Editing a minibinder against an Aquimonas DUF192 protein

A phenylalanine on a target helix, ringed by binder side chains, is the landmark of this site. The target is a DUF192 domain-containing protein from Aquimonas, possibly a single domain of it, and the binder has 67 residues. Every structure and every effect on binding described here comes from computation, not experiment.

Target sequence: MSVFRYRNGSVHCARRGLLLARAAQPQGFAARARGLLGRSRLDPQEALWFDRCSAVHMFGMRMSIDLVFLRAGEVIRLCEDLRPYRFRACAGADASLELAAHQIQALGLRLGDQLEFREHENLQ

Starting binder: DEEELNMFNKKRNPRLAAAARDAKRVLREQGFDGDELGPAMRKIQRKYGLSLMQISAVIQHAAAALQ

In silico complex, binder last:
Amino acid sequence: MSVFRYRNGSVHCARRGLLLARAAQPQGFAARARGLLGRSRLDPQEALWFDRCSAVHMFGMRMSIDLVFLRAGEVIRLCEDLRPYRFRACAGADASLELAAHQIQALGLRLGDQLEFREHENLQ
Amino acid sequence: DEEELNMFNKKRNPRLAAAARDAKRVLREQGFDGDELGPAMRKIQRKYGLSLMQISAVIQHAAAALQ
Repeated sequence: MSVFRYRNGSVHCARRGLLLARAAQPQGFAARARGLLGRSRLDPQEALWFDRCSAVHMFGMRMSIDLVFLRAGEVIRLCEDLRPYRFRACAGADASLELAAHQIQALGLRLGDQLEFREHENLQ
Repeated sequence: DEEELNMFNKKRNPRLAAAARDAKRVLREQGFDGDELGPAMRKIQRKYGLSLMQISAVIQHAAAALQ
């Protein structure tokens, strides 16, 4: 049984439609602190969305990622191929989105794009 | 977050509280994009004998306190 909780959903772009079909928001301090630790791979359709986040660290990560910073859903910083043990921050950001490496290019994401997390209802 | 408050409570977890204070100092001094952040956080991890999960939690806690 996992002690980590996630809100599952998808990421949509106003310009491009559905971007990431298997997105999740880690809930609570422990799930957010774990992030992608222990993963050696992230599927192109997977993403982690972190609300109330303006800084990201890669300490202990086993893979590179692409990182997007958002303010009110707007893409305000794009960080491609962020390597393990690096840190990135974005003043003014209120959320971050972690993607598989190279997904910024593959999805055609641009500064100014409007992104939205759409939560799926979970049947308990 | 009650979990975070308990984890960094000085009386319950003095080692994690001290590590968080050191991490906050490093972040204030160097900023989040500083070239020396990785080495500095590794030094904190070693100083306090922290697991990967613990140092990740320490950095997250310290970063949130400075926002």

The landmark, target Phe29, lies between binder helices 1 and 4. Binder helices 3 and 4 also meet a second patch around target His57, Phe59 and Phe87. Each step edits the template, the best design so far, and edits carry forward only when the variant replaces it.

Step 1. E3T and M53S alter binder Glu3, which hydrogen-bonds to the backbone of target Ala30, and binder Met53, which rests on target Ala30, Ala33 and Arg34. Introduced into the binder, the pair gives a predicted affinity that is severely compromised. No reliable bound structure emerges, so neither contacts nor blame can be assigned. The template stays.

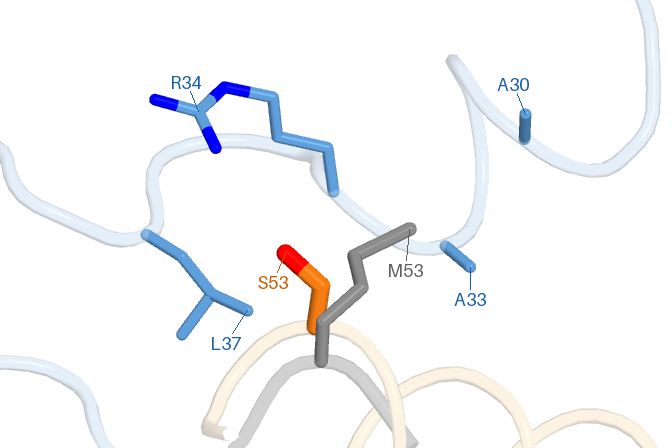
M53S near target Ala30, Ala33, Arg34 and Leu37, with the old side chain gray, the new one orange and target residues blue. The close-ups each come from a single predicted structure, whose polar contacts are dashed; the text follows the consensus of the predictions, so the two can differ.

Step 2. M41N changes the binder methionine lying against target Phe59 and Phe87, and M53W enlarges the one against target Ala30, Ala33 and Arg34. Predicted affinity goes down, and both edits are dropped. Trp53 keeps its partners and adds a hydrogen bond to the target Ala30 backbone, but Asn41 no longer reaches target Phe87. A short amide may cover aromatic rings poorly, though the tryptophan could also contribute.

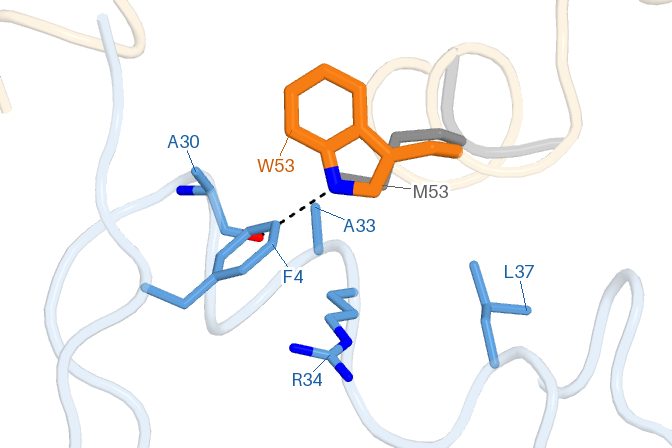
M53W beside target Ala30, Ala33, Arg34 and Leu37.

Step 3. L37A and R42L edit binder helix 3, where Leu37 touches target Phe87 and Arg42 touches target Phe59. Evaluated for its effect on binding, the pair draws an unfavorable prediction and is set aside. Both new residues keep those partners, while binder Gln45 leaves target Phe59. Shorter side chains may simply cover less of the rings.

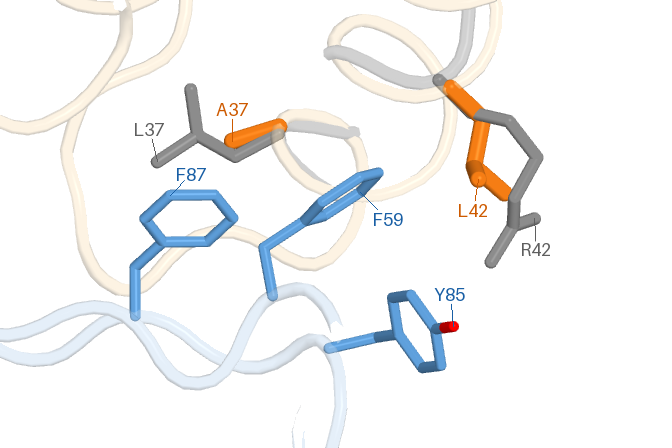
R42L and L37A with target Phe59, Tyr85 and Phe87.

Step 4. S56A and I59A trim binder helix 4. Ser56 hydrogen-bonds to target His57 and the Ala33 backbone, and Ile59 sits against target His57, Phe59 and Phe87. In this variant, predicted recognition of the target is poorer than in the template, which stands. Ala56 bonds to target His57 only through backbone, and the link to Ala33 is gone. Ala59 keeps its neighbors with less bulk. Either the missing hydroxyl or the thinner packing could be responsible.

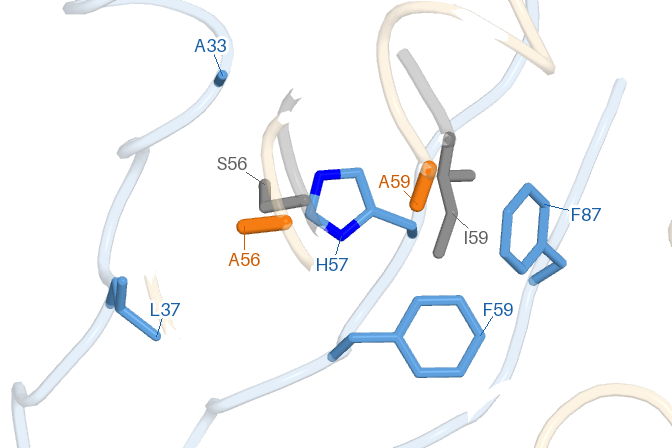
I59A and S56A among target Ala33, His57, Phe59 and Phe87.

Step 5. M7F replaces a binder helix 1 methionine touching target Phe29, and F32Y adds a hydroxyl to the binder loop residue over target Ala55 and Ala89. When the two are introduced, predicted binding holds roughly steady, and the template is unchanged. Both rings keep the original partners, although binder Glu3 loses its hydrogen bond. These positions seem to tolerate large, mostly nonpolar substitutes.

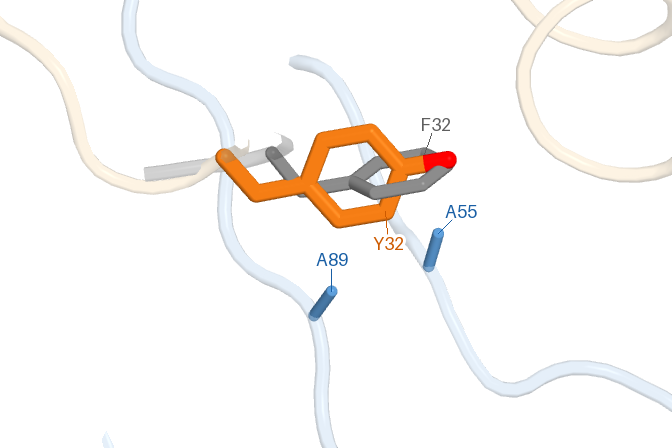
F32Y next to target Ala55 and Ala89.

Step 6. M41Q alone changes binder Met41, which spans target Phe59 and Phe87. Carrying it, the binder is predicted to bind worse than the template, so methionine stays. Gln41 only grazes the rings, and new contacts from binder Leu27 and Phe32 to target Phe87 do not compensate. Glutamine is about as long as methionine, so polarity is the likely problem, consistent with the asparagine in step 2.

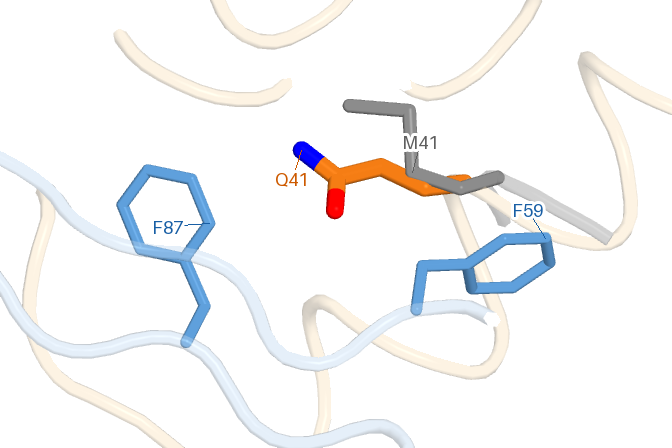
M41Q facing target Phe59 and Phe87.

Step 7. L37V shortens the binder leucine on target Phe87, and M53T shortens the binder methionine on target Ala30, Ala33 and Arg34. Together they give a compromised predicted affinity and are not kept. Val37 still meets target Phe87, but Thr53 leaves its former partners and only brushes target Leu37. Lost reach at position 53 is a plausible cause, though it is not isolated.

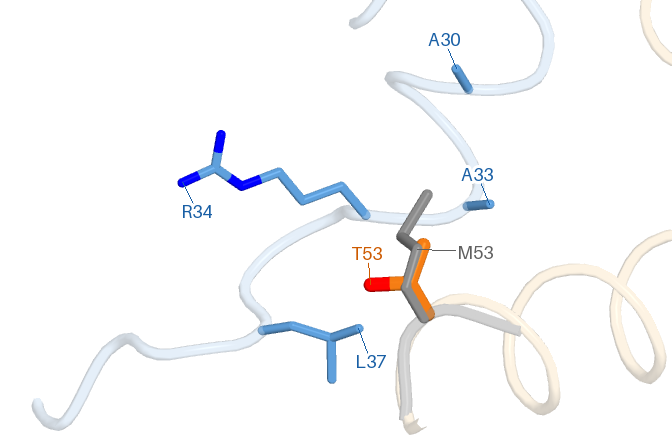
M53T with target Ala30, Ala33, Arg34 and Leu37.

Step 8. M7E puts a carboxylate where binder Met7 leans on target Phe29. Predicted affinity falls, and the edit is discarded. Glu7 finds no lasting partner, and binder Glu4 and Gln60 also stop packing against that ring. Given the tolerated phenylalanine in step 5, this position appears to need a nonpolar surface.

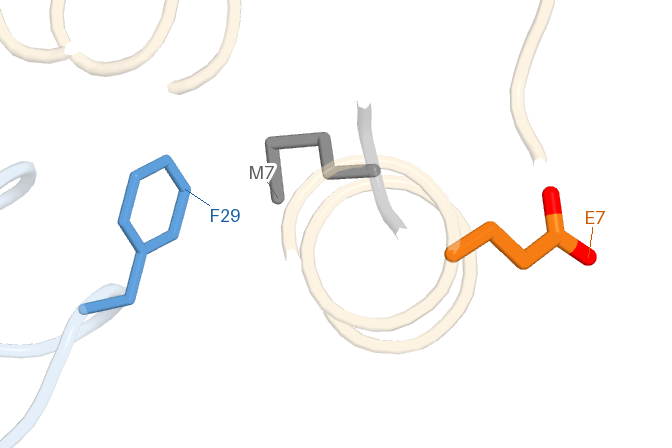
M7E beside target Phe29.

Step 9. D1S changes the binder's first residue, hydrogen-bonded to the target Phe29 backbone, and I59R changes the binder isoleucine against target His57, Phe59 and Phe87. The computed call on binding is strongly unfavorable, and the template stays. The complex cannot be modelled with confidence. A long, charged arginine may fit badly among those rings, but D1S cannot be cleared.

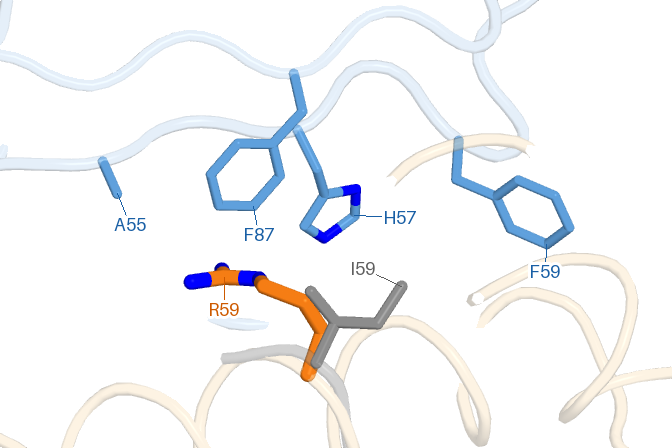
I59R near target Ala55, His57, Phe59 and Phe87.

Step 10. Q60T shortens binder Gln60, which hydrogen-bonds to the backbones of target Phe29 and Ala33 and touches both residues and Arg32. In the Q60T variant, predicted recognition is improved, and it becomes the template. Thr60 gives up those bonds, still rests on target Phe29 and Ala33, and hydrogen-bonds to target His57. Binder Leu52 gains contact with target Leu37 and Gly60. The compact side chain may let helix 4 sit more snugly while its hydroxyl serves the histidine.

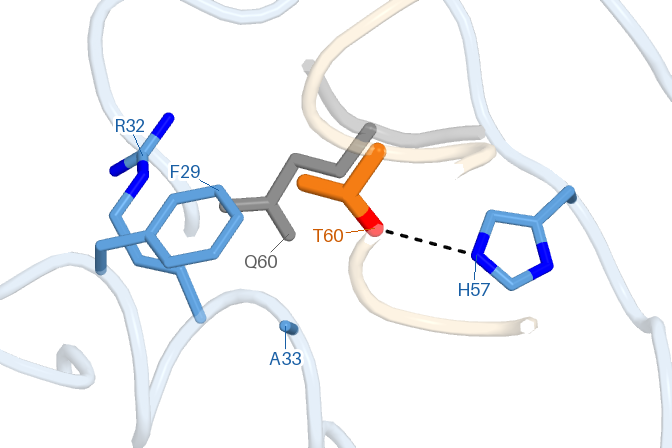
Q60T among target Phe29, Arg32, Ala33 and His57.

Step 11. L52E and I59F edit binder Leu52, now on target Leu37, Phe59 and Gly60, and binder Ile59, on target His57, Phe59 and Phe87. When both enter the template, predicted binding declines, so neither is kept. Glu52 makes only glancing contact, the new binder phenylalanine touches just target His57, and binder Ser56 loses a hydrogen bond to that histidine. Charge at one position and a rigid ring at the other may each disturb the fit.

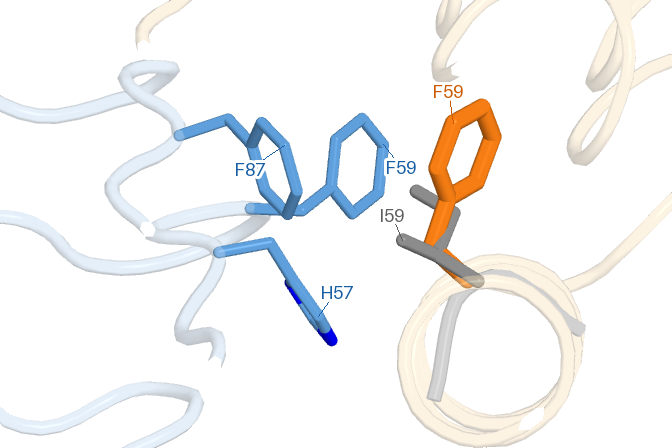
I59F with target His57, Phe59 and Phe87.

Step 12. F8N and L37Q place amides where binder Phe8 meets target Phe29 and binder Leu37 meets target Phe87. Carrying them, the binder is predicted to bind far worse than the template, which remains. Gln37 still touches its partner, but Asn8 has no stable contact and binder Asp1 also lets go of target Phe29. Removing nonpolar cover from both patches at once probably explains the drop.

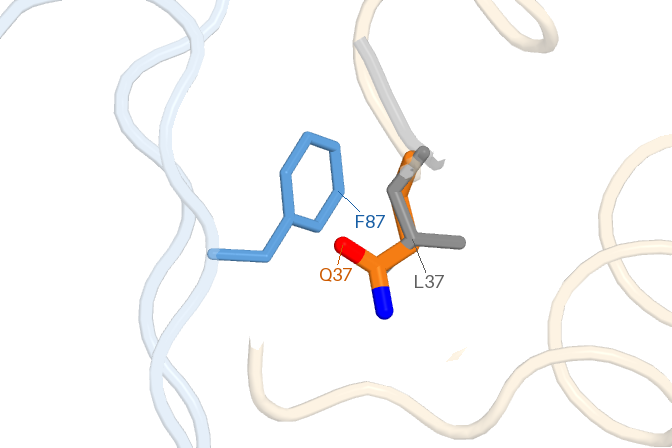
L37Q against target Phe87.

Step 13. F32L edits the binder loop over target Ala55 and Ala89, and M53L edits the binder contact with target Ala30, Ala33 and Arg34. The pair gives an improved predicted affinity and joins the template. Leu32 touches target Ala55 and Leu53 touches target Arg34, each with fewer partners than before. Binder Asp33 now reaches target Ala89, and binder Gln67 engages target Ser54 more fully. The leucines may let neighboring residues settle, but neither can take the credit alone.

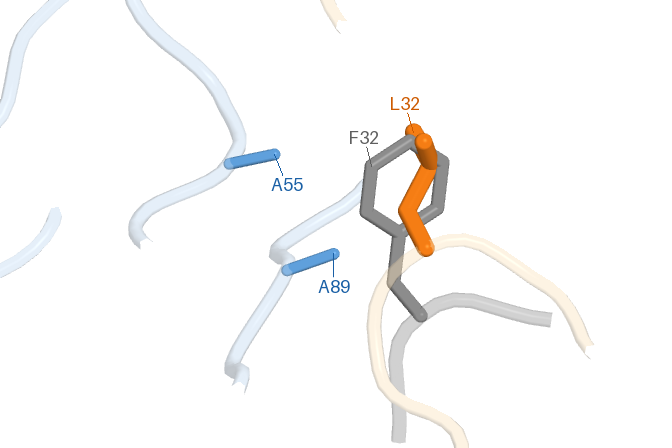
F32L over target Ala55 and Ala89.

Step 14. E3K reverses the charge of binder Glu3, which here hydrogen-bonds to the backbones of target Phe29 and Ala30. Predicted affinity moves down, so glutamate stays. Lys3 loses those bonds and touches target Val3 instead. Backbone amides at the start of a helix commonly welcome a carboxylate, and lysine cannot accept their hydrogen bonds, a likely reason for the loss.

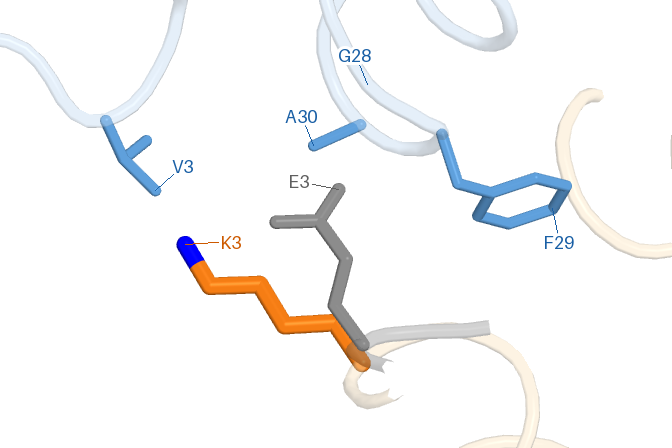
E3K near target Val3, Gly28, Phe29 and Ala30.

Step 15. I55M and A63F edit binder helix 4, where Ile55 touches target Phe59 and Ala63 has no consistent partner. The predicted effect on binding is favorable, and both enter the template. Met55 stays on target Phe59, while Phe63 reaches target Ala55, Val56, His57 and Phe87. The ring appears to fill unused space against the target's strands, although the methionine may share in the gain.

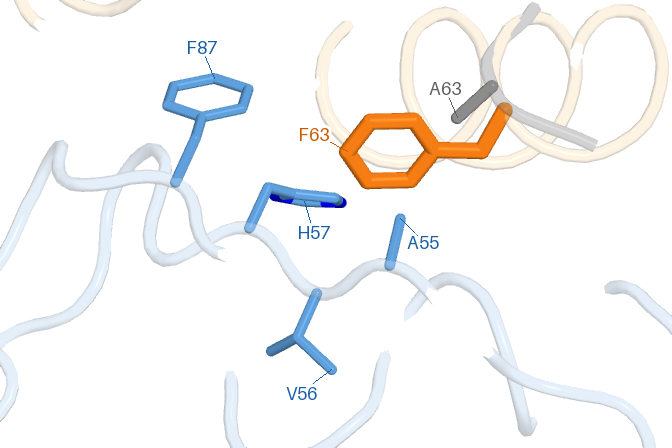
A63F with target Ala55, Val56, His57 and Phe87.

Step 16. L37Y and L52W enlarge binder Leu37, on target Phe87, and binder Leu52, on target Phe59 and Gly60. In this variant, predicted recognition is far poorer than in the template, and both leucines stay. Tyr37 adds hydrogen bonds to the backbones of target Met58 and Phe59, and both rings reach target Tyr85. However, binder Met41 and Ile59 lose target Phe87. The added bulk probably displaces packing that matters more than the new contacts.

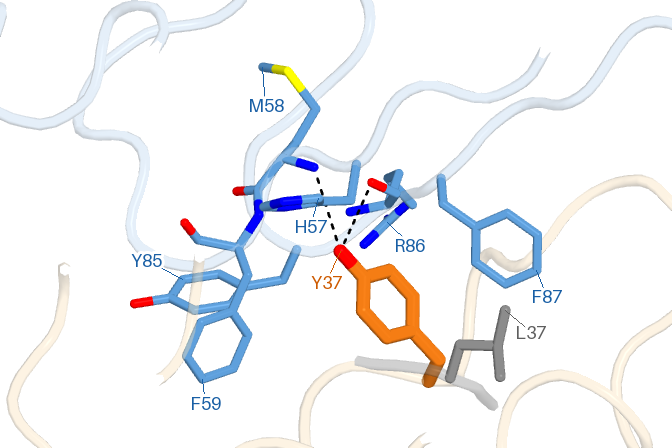
L37Y among target His57, Met58, Phe59, Tyr85, Arg86 and Phe87.

Step 17. M55L alone changes binder Met55, which lies on target Phe59. When it is introduced, predicted binding declines sharply, and methionine is retained. Leu55 still touches that ring, while binder Gln45 leaves it and binder Asp33 leaves target Arg88 and Ala89. These shifts hardly explain so large a loss. Leucine's forked end may fit where neither methionine nor isoleucine is troubled only with some strain.

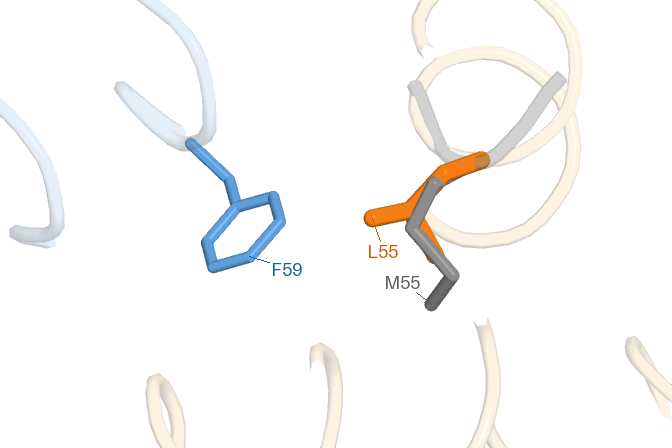
M55L against target Phe59.

Step 18. R42D and F63D replace binder Arg42, on target Phe59 and Tyr85, and binder Phe63, on target Ala55, Val56, His57 and Phe87. Carrying both, the binder is predicted to bind much worse than the template, which stands. Each aspartate scarcely reaches the target, and binder Met41 loses target Phe87. Short, charged side chains seem ill suited to these largely nonpolar surfaces, though their separate costs are unknown.

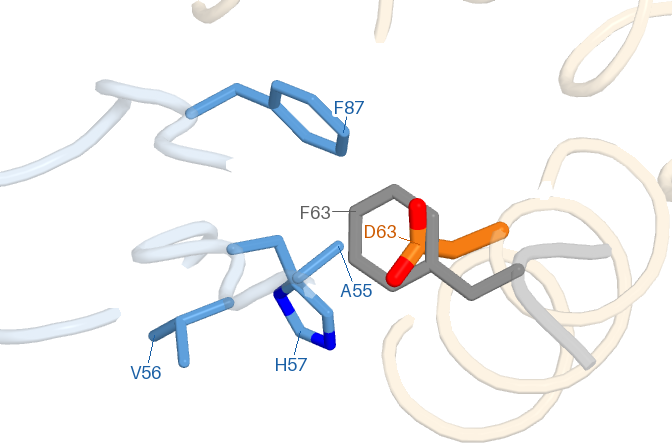
F63D near target Ala55, Val56, His57 and Phe87.

Step 19. E4I changes binder Glu4, against target Phe29, and L32K changes binder Leu32, which in the current model touches target Ala55 and Ala89. The pair gives a compromised predicted affinity and is dropped. Ile4 adds contact with target Ala30, but Lys32 loses target Ala89 and binder Asp1 loses its hydrogen bond to the target Phe29 backbone. Either a charge over the alanines or a disturbed binder N-terminus could account for this.

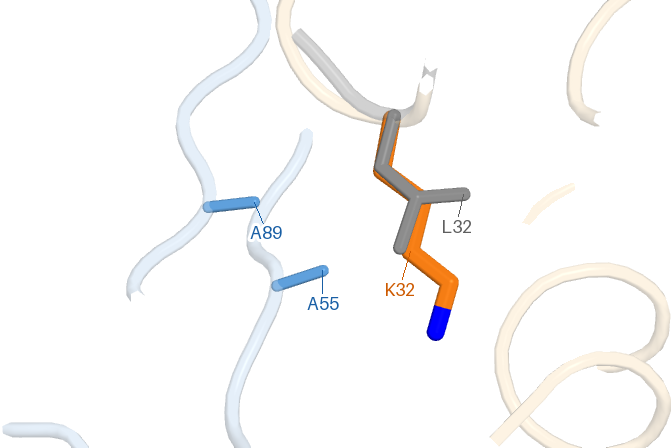
L32K beside target Ala55 and Ala89.

The best design is the template from step 15, carrying F32L, M53L, I55M, Q60T and A63F. It is predicted to bind far better than the starting binder, and its interface is modelled with confidence.

Final binder: DEEELNMFNKKRNPRLAAAARDAKRVLREQGLDGDELGPAMRKIQRKYGLSLLQMSAVITHAFAALQ

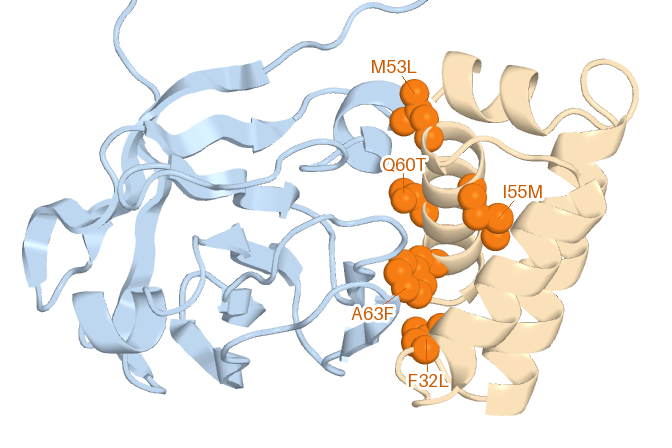
The whole final complex, with the target pale blue, the binder pale orange and side chains that differ from the start as orange spheres.

For this target, the predictions favor close nonpolar cover of two aromatic patches. Target Phe29 takes large nonpolar side chains at binder positions 7 and 8, with Glu3 accepting a backbone hydrogen bond nearby. Target Phe59 and Phe87 take binder Leu37, Met41, Leu52, Met55 and Ile59, edged by the long side chain of Arg42, while Phe63 extends the cover toward target Ala55. Between the patches, small hydroxyl side chains at binder positions 56 and 60 hydrogen-bond to target His57. Leucines at binder positions 32 and 53 are favored as a pair.

The clearest things to avoid, each tested alone, are glutamate at binder position 7, glutamine at 41, lysine at 3 and leucine at 55. Paired edits argue more tentatively against charge at binder positions 32, 52, 59 and 63, short side chains at 37, 42 and 53, and bulky rings at 37, 52 and 59. The predictions favor adding bulk where space is unused, and leaving well-fitted side chains their room.